# Mutating a minibinder against a blue-light photoreceptor

The target is a blue-light photoreceptor, possibly a single domain of it.

Target sequence: MINAKLMQMIVNASNDGIVVAEREGKDKPLIYVNPAFERLTGYTLDEILYQDCRFLQSGDRDQPALMAIREALEDGGACREILRNYRKDGSHFWNELSLSTVYNEADKQTYFVGVQKDVTLQVKAQQRVTQLESELAGVKAELAALKATSGSNKI

Starting binder: SRPLTPEEQRELERVRAEGIRLLEEAPMEDEEERRRLIRAFKSAPLRNARMGLRRLRRLARAAAQ

Backbone model:
């Protein structure tokens, strides 16, 4: 059996950011963050306790992922989305956010659990692969056109 | 960040004092967690402190039942 002390140790040992927010009307104040979240974002617990996690978006509110996140939170469901978040120093990272909703029978309150994985390297690597594939396709098309022109010039 | 008005400063002081009092009275076995939460209240901006106080009051009412 995992007791509450061991569970907290497990959460604090994670290299992914873990946060808990409570549903407070339309607000979702943070009531817990683990050390990995502090390292990932550059914010300390003292700075962000009871704030809504939307502060990580730093006004970048037009991302497609935000619609899916809002829908999941309204429906009491779950989602996994990649979005751009901003650290305290203003730099950005790509956050693979896994959200789930938990109802606690003991206090009759709804909580939101968020797991944040920094996928910046993965996103940048995929962007570079896509760029190289596009460049290769362009070179192949140019080569094919040159070969066709050379073949048609036979007499 | 902008400075608080005198009224806002007085409210911040009241909110912090009540939140810390509720944390000191809370049935909590982990004293390091209690101390961490008290430190968070002492440094929280007014908006954060307001939200935290609402939660602590709710928890205190639930514990009294």
């Amino acid at each position: 059996m995992i007791n509450a002390k061991l569970m907290q140790m497990i959460v604090n040992a994670s290299n992914d950011g873990i946060v808990v927010a409570e549903r407070e009307g339309k607000d979702k104040p943070l009531i817990y963050v683990n050390p990995a979240f502090e390292r990932l974002t550059g914010y300390t617990l003292d700075e962000i306790l009871y704030q809504d996690c939307r502060f990580l978006q730093s006004g970048d509110r037009d991302q497609p992922a935000l619609m899916a996140i809002r829908e999941a939170l309204e429906d009491g469901g779950a989602c996994r989305e990649i979005l751009r978040n901003y650290r305290k120093d203003g730099s950005h990272f790509w956050n693979e956010l896994s959200l789930s909703t938990v109802y606690n029978e003991a206090d009759k309150q709804t909580y939101f659990v968020g797991v944040q994985k920094d996928v910046t390297l993965q996103v940048k690597a995929q962007q570079r692969v896509t760029q190289l594939e596009s460049e290769l396709a362009g070179v192949k098309a140019e080569l094919a056109a040159l070969k066709a022109t050379s073949g048609s010039n036979k007499i | 960040s902008r400075p608080l008005t005198p009224e806002e400063q007085r409210e911040l002081e009241r909110v912090r004092a009540e939140g810390i009092r509720l944390l000191e009275e809370a049935p909590m076995e982990d004293e390091e967690e209690r101390r961490r939460l008290i430190r968070a209240f002492k440094s929280a901006p007014l908006r954060n402190a307001r939200m935290g106080l609402r939660r602590l009051r709710r928890l205190a009412r639930a514990a009294a039942q």

Every structure and outcome here is a computational prediction, and none was measured in an experiment.

## E33W

E33W, in the binder's second helix, was predicted to be helpful. The glutamate had only grazed the target's Q8, whereas tryptophan packed against target Y32 and L45, and binder L37 gained contact with target L49. A broad aromatic ring probably covered this greasy patch better than a carboxylate could. The mutant became the incumbent, the design to beat.

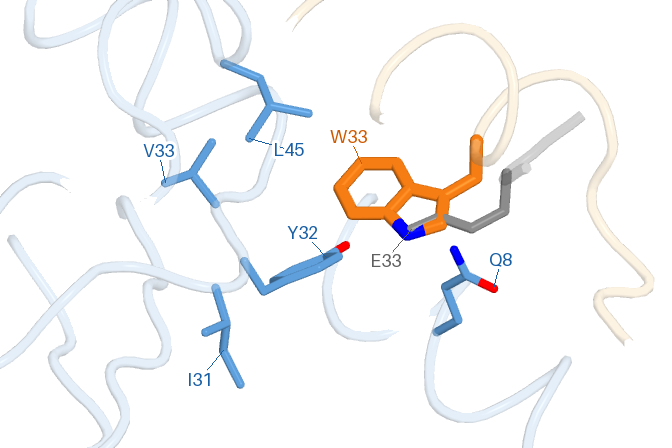
E33W near target Q8, Y32 and L45, with the old side chain in gray, the new one in orange and target residues in blue. Each close-up shows one of several predicted models, with close polar atoms joined by dashes; only those that persist from model to model count as bonds in the text.

## R36K/R55Q

Predicted affinity was lower with R36K/R55Q. Lysine 36 still rested on the target's L45 but lacked arginine's salt bridge to E38. In the third helix, R55 had paired with target E22, packed on I31 and hydrogen-bonded to Y111, while glutamine made only glancing contact. Either loss could have been responsible.

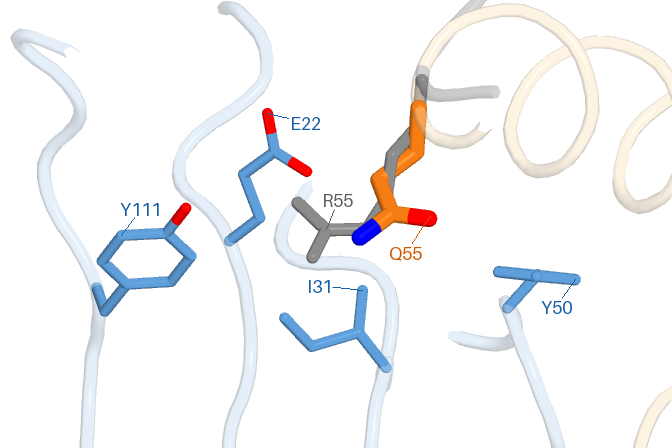
R55Q beside target E22, I31, Y50 and Y111.

## R36E/G52N

R36E/G52N was computed to be strongly unfavorable, and its position on the target became uncertain. Glutamate put a negative charge where R36 had paired with the target's E38, inviting repulsion. Asparagine added bulk where glycine had sat just beside target Y50. Both were plausible causes.

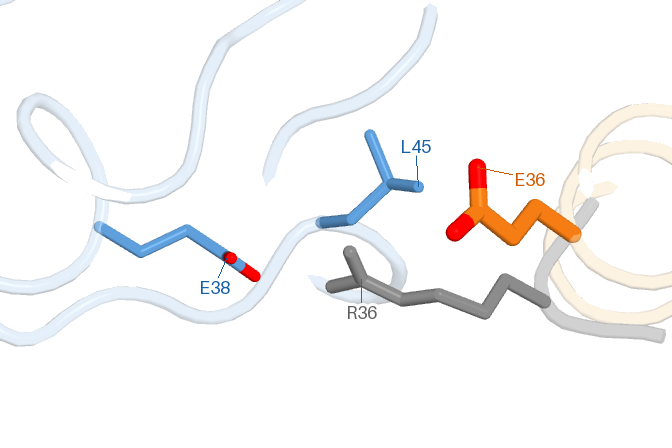
R36E with target E38 and L45.

## R39Q/N48L

The R39Q/N48L mutant was a poorer predicted binder. Glutamine 39 gave up a salt bridge to the target's D46. Leucine 48, in the third helix, still packed on target Y50 and Q51, but its hydrocarbon side chain could not replace asparagine's hydrogen bond to the L49 backbone. Binder S43 also lost its bond to the backbone of target D46.

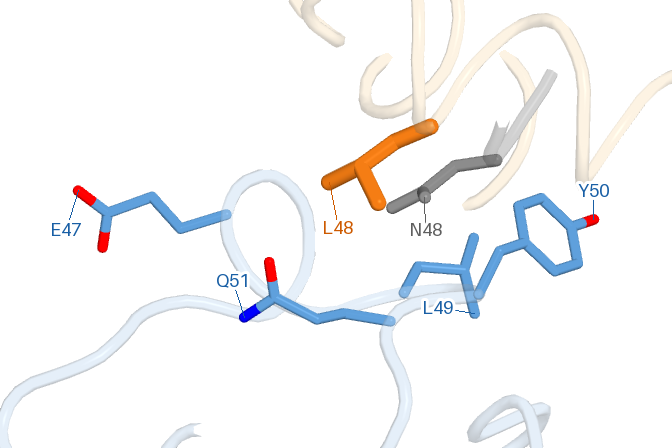
N48L against target L49, Y50 and Q51.

## S43T/N48R

S43T/N48R was predicted to be harmless, with no clear gain. Arginine 48 kept asparagine's contacts and reached further, hydrogen-bonding to the backbone of target E47 as well as L49. Threonine 43 lost serine's bond to the target's D46 backbone. The effects may have cancelled, or both may have been small. E33W remained the incumbent.

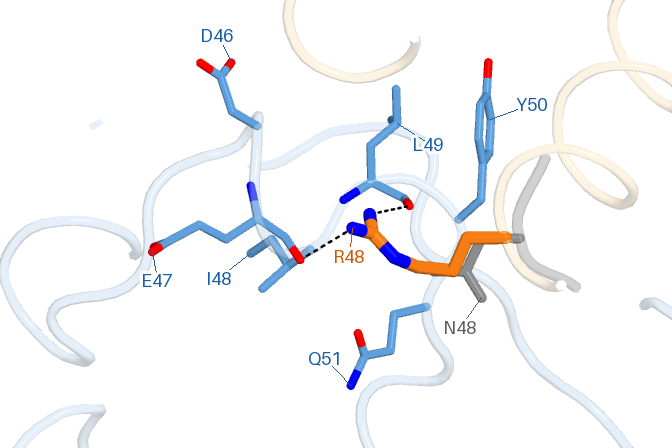
N48R among target E47, L49, Y50 and Q51.

## N48R/M51R

Predicted affinity rose with N48R/M51R. R48 again bonded to the target backbone at E47 and L49. Binder M51 had simply lain against target D27 and P29; arginine there formed salt bridges with E24 and D27, packed on P29 and Y50, and bonded to the Y50 backbone. A positive charge seemed to suit this acidic loop, although M51R was never tried alone. Both mutations joined W33 in the new incumbent.

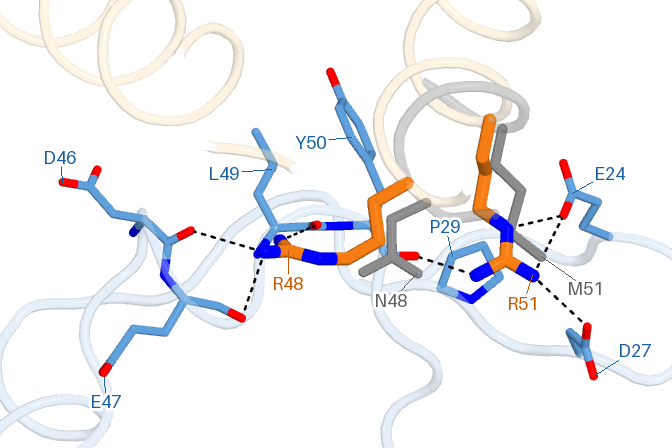
M51R and N48R with target E24, D27, P29, E47, L49 and Y50.

## A40L/R48H

A40L/R48H was predicted to be harmful. The shorter histidine lost R48's hydrogen bonds to the target backbone and touched only Q51. In the second helix, leucine 40 traded alanine's contact with target L45 for one with Y50, while binder L37 and F41 came away from target L49 and Y50. Lost bonds, crowding or both could explain the drop.

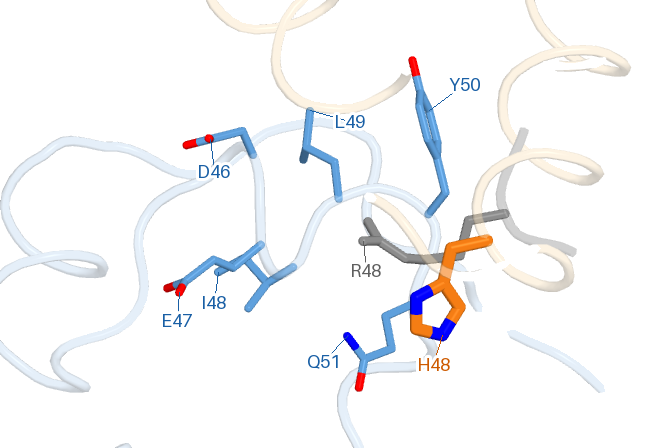
R48H near target E47, L49, Y50 and Q51.

## G52E/R55E

G52E/R55E gave a far poorer predicted binder, one that could not be placed reliably on the target. R55E turned the salt-bridge partner of target E22 into a like charge, and G52E added another carboxylate next to target Y50. Repulsion from this acidic surface was a likely contributor, possibly alongside crowding at position 52.

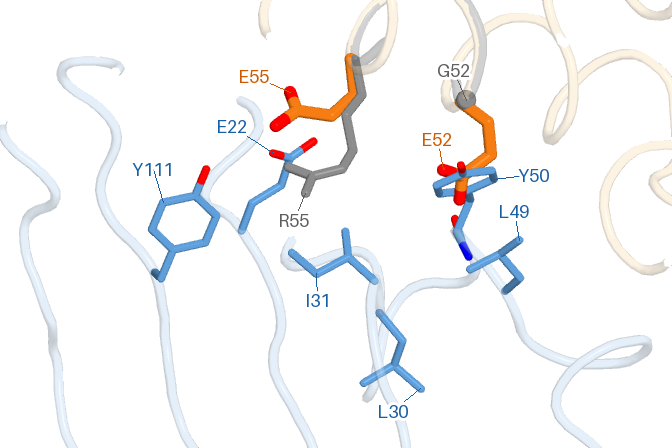
R55E and G52E, laid onto the earlier design's pose, near target E22, I31 and Y50.

## L56V

On its own, L56V was computed to be unfavorable. Leucine and valine alike only brushed the target's Y50, so direct contacts offered no explanation. Elsewhere, binder A40 lost target L45 and D46, and binder F41 lost target Y50. Perhaps leucine helped hold the second and third helices in position; valine is smaller and less suited to a helix.

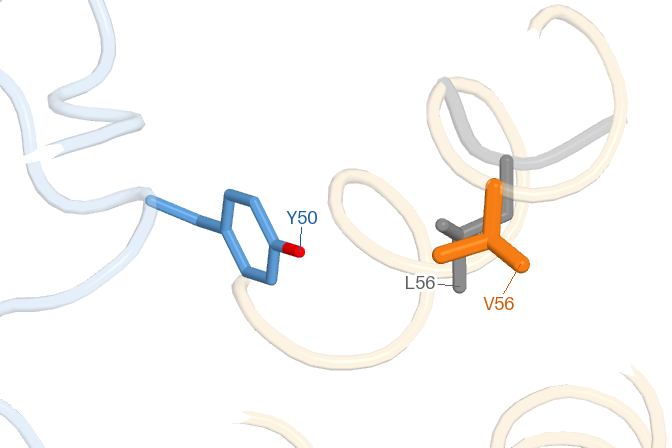
L56V beside target Y50.

## D30E/R58L

With D30E/R58L, predicted affinity fell. Binder residue 30, in a loop, stayed at the fringe near target Q8. The larger change came in the third helix, where R58 had formed a salt bridge with target E22 and packed on Q109, and leucine found no lasting contact. The missing charge was the likelier cause, though the pair was not separated.

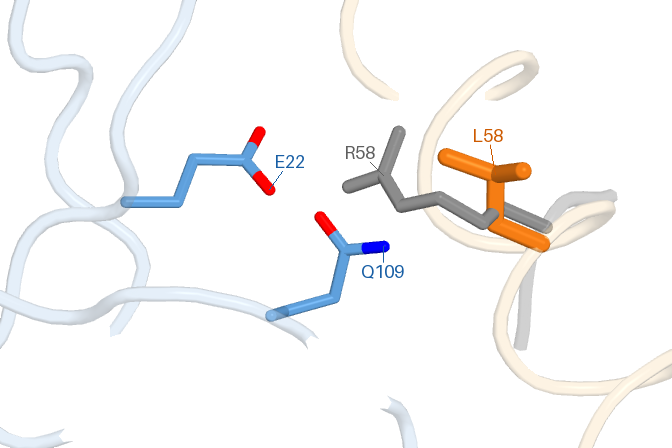
R58L with target E22 and Q109.

## F41Y/R51H

F41Y/R51H left predicted affinity about the same, and the incumbent stayed. Tyrosine 41 packed on target Y50 as phenylalanine had. Histidine 51 gave up arginine's salt bridges but hydrogen-bonded to target E24 and packed on E24 and D27. This suggested that a polar side chain could serve there without a full positive charge.

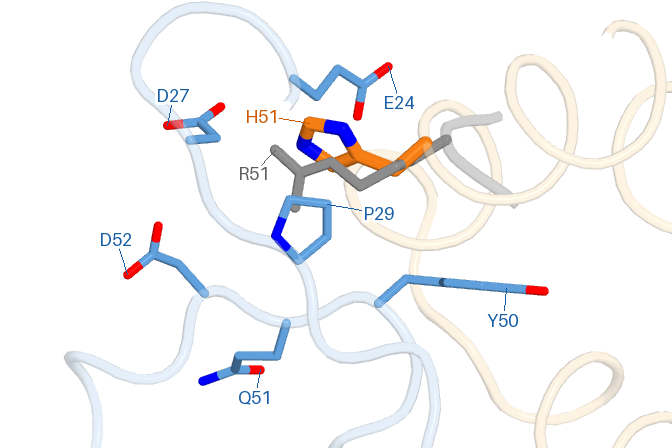
R51H facing target E24, D27, P29 and Y50.

## R55Y

R55Y made a better predicted binder. Tyrosine surrendered the salt bridge to the target's E22, but it still packed on E22 and I31, and it both packed against and hydrogen-bonded to Y111. Nearby, binder R58 gained a hydrogen bond to target Q109, and binder L59 settled against target D107. A ring with a polar tip apparently fitted these strands better than arginine did. Y55 was carried into the new incumbent.

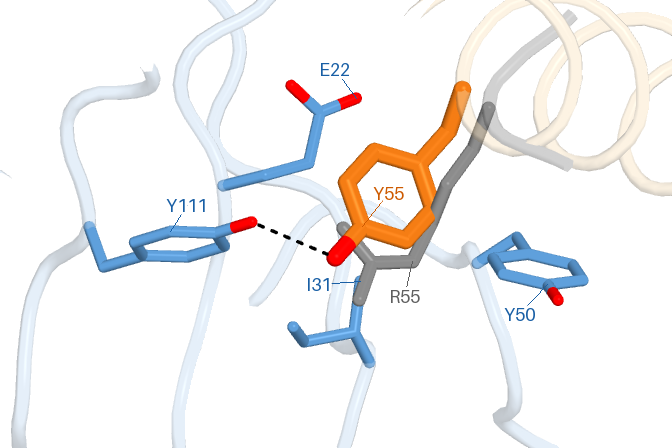
R55Y against target E22, I31 and Y111.

## R48H/L56A

R48H/L56A was predicted to be very harmful, leaving no trustworthy model of the complex. It removed the arginine that by then bonded to the target backbone at D46, E47 and L49, and it shortened the leucine near target Y50. Both positions had featured in earlier setbacks, so the two mutations may have compounded each other.

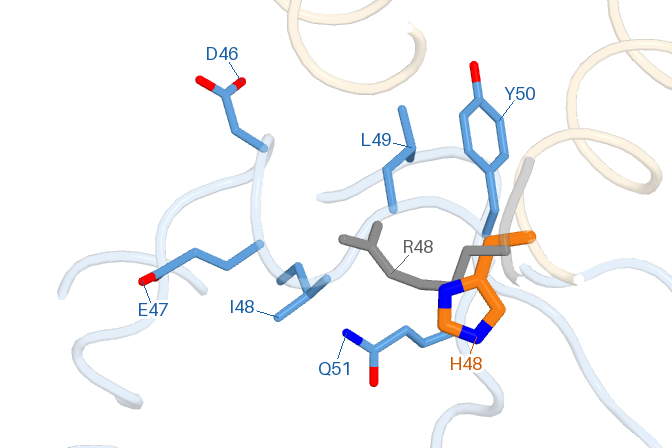
R48H alongside target D46, E47, L49 and Y50.

## F41M

F41M was computed to be neutral and was not kept. Methionine only skimmed the target's Y50, where phenylalanine had packed, and binder R51 lost its contacts with target P29 and the Y50 backbone. A ring at position 41 therefore appeared dispensable.

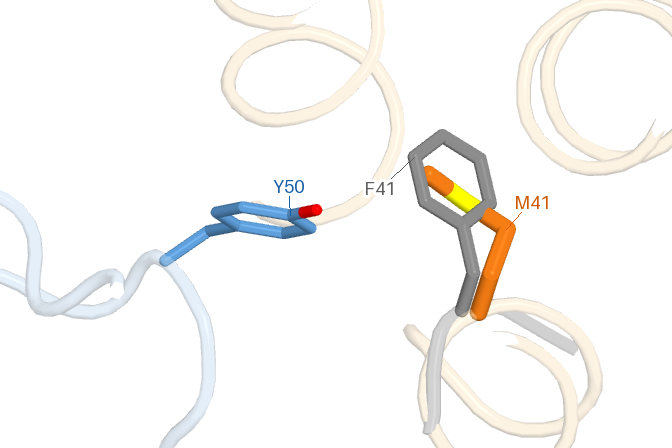
F41M next to target Y50.

## Y55N

Y55N lowered predicted affinity. Asparagine hydrogen-bonded to the target's E22 and packed on E22 and Y50, but it no longer reached I31 or Y111. The contacts of binder R58 and L59 with target Q109 and D107 vanished too. A small polar group seemed a poor substitute for a side chain long enough to span this surface.

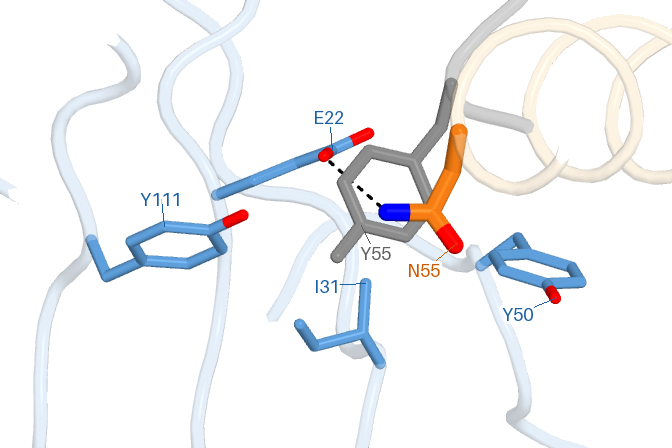
Y55N with target E22, I31, Y50 and Y111.

## R58K/L59V

R58K/L59V was computed to be favorable. Lysine 58 preserved the salt bridge to target E22 and exchanged arginine's hydrogen bond to Q109 for one to the R23 backbone. Valine 59 made lighter contact with target D107 than leucine had. The contacts did not clearly account for the gain, but the pair became part of the incumbent.

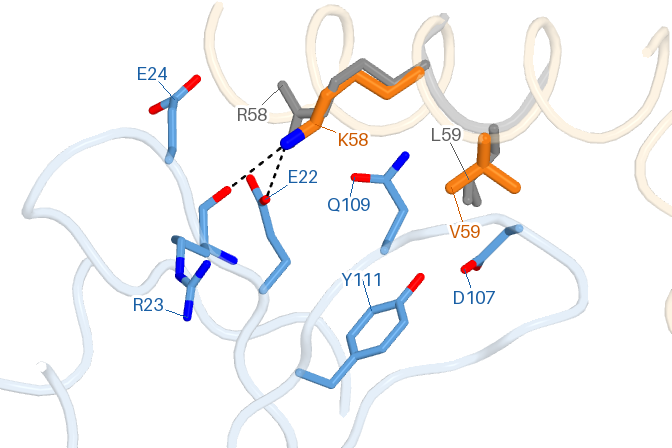
R58K and L59V near target E22, R23, D107 and Q109.

## R47Y/G52W

Predicted affinity was much lower for R47Y/G52W. Tyrosine 47 only grazed the target's Q51, where arginine had no persistent contact. Tryptophan 52 packed on target L49 and Y50, but binder L37 and A40 both lost L49, and A40 also lost target L45. The big ring may have wedged the second helix away, costing more than its own packing earned.

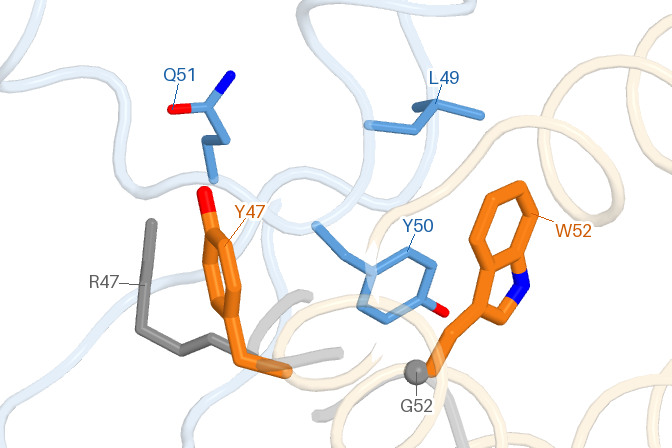
G52W and R47Y beside target L49, Y50 and Q51.

## R47P/V59L

R47P/V59L was predicted to be harmless but no improvement, so the incumbent stood. Proline 47, like arginine, stayed clear of the target, and leucine 59 regained its packing on target D107. Binder R39 lost its salt bridge to target D46 without evident cost. Restoring leucine changed little, hinting that K58 had driven the earlier gain, although the proline complicated that comparison.

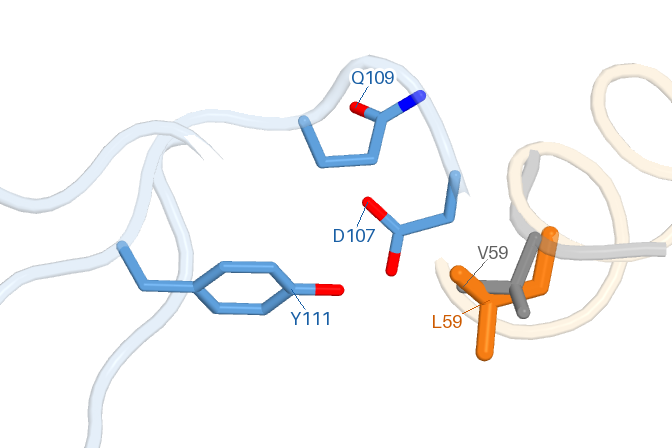
V59L near target D107, Q109 and Y111.

## R39Q/R51F

The R39Q/R51F mutant was a poorer predicted binder and was dropped. Glutamine 39 again failed to hold the target's D46. Phenylalanine 51 packed on target E24, D27 and P29 but offered neither salt bridges nor hydrogen bonds. Unlike histidine, it had no polar group for those carboxylates, which may have mattered, though R39Q could share the blame.

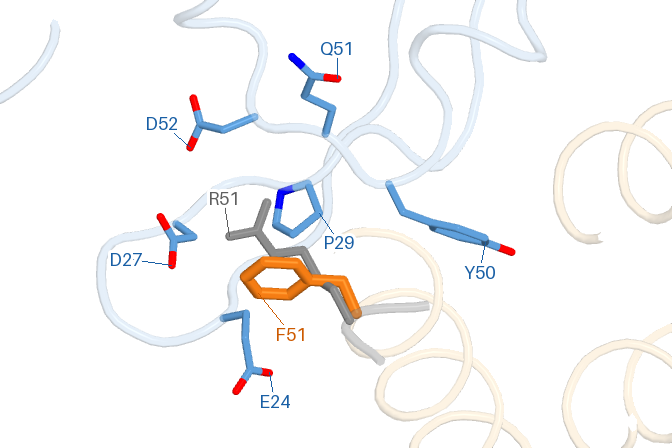
R51F against target E24, D27 and P29.

## What the predictions favor

The best design overall carried E33W/N48R/M51R/R55Y/R58K/L59V. It was a far better predicted binder than the starting design, and its interface was modelled with confidence.

Final binder: SRPLTPEEQRELERVRAEGIRLLEEAPMEDEEWRRRLIRAFKSAPLRRARRGLRYLRKVARAAAQ

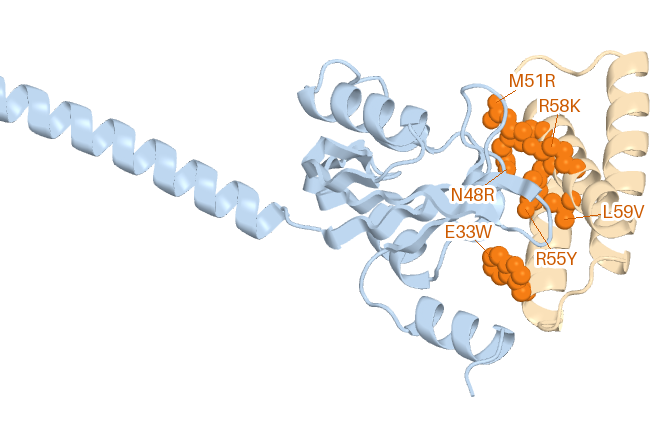
The whole final complex, with the target in pale blue, the binder in pale orange and the side chains that differ from the start as orange spheres.

The predictions favored aromatic side chains at two binder positions, each supported by a single mutation: tryptophan at 33, over target Y32 and L45, and tyrosine at 55, across target E22, I31 and Y111. Between them, binder L37, A40 and F41 covered target L45, L49 and Y50, with tyrosine or methionine also tolerated at 41.

Around this packing, the models favored positive or hydrogen-bonding partners for an acidic target, though that evidence came from paired mutations. Binder R36 faced target E38, R39 faced D46, R54 faced E24, and K58 faced E22. Position 51 suited arginine, or possibly histidine, against target E24 and D27. Position 48 did best with a long hydrogen-bond donor, arginine, reaching the target backbone at D46, E47 and L49.

The predictions argued against acidic residues at binder positions 36 and 55, a short polar residue at 55, leucine or histidine at 48, and a purely nonpolar side chain at 51 or 58. They also favored leaving L56 intact and keeping glycine at 52, since every mutant that enlarged that residue fared far worse, albeit always alongside a second mutation.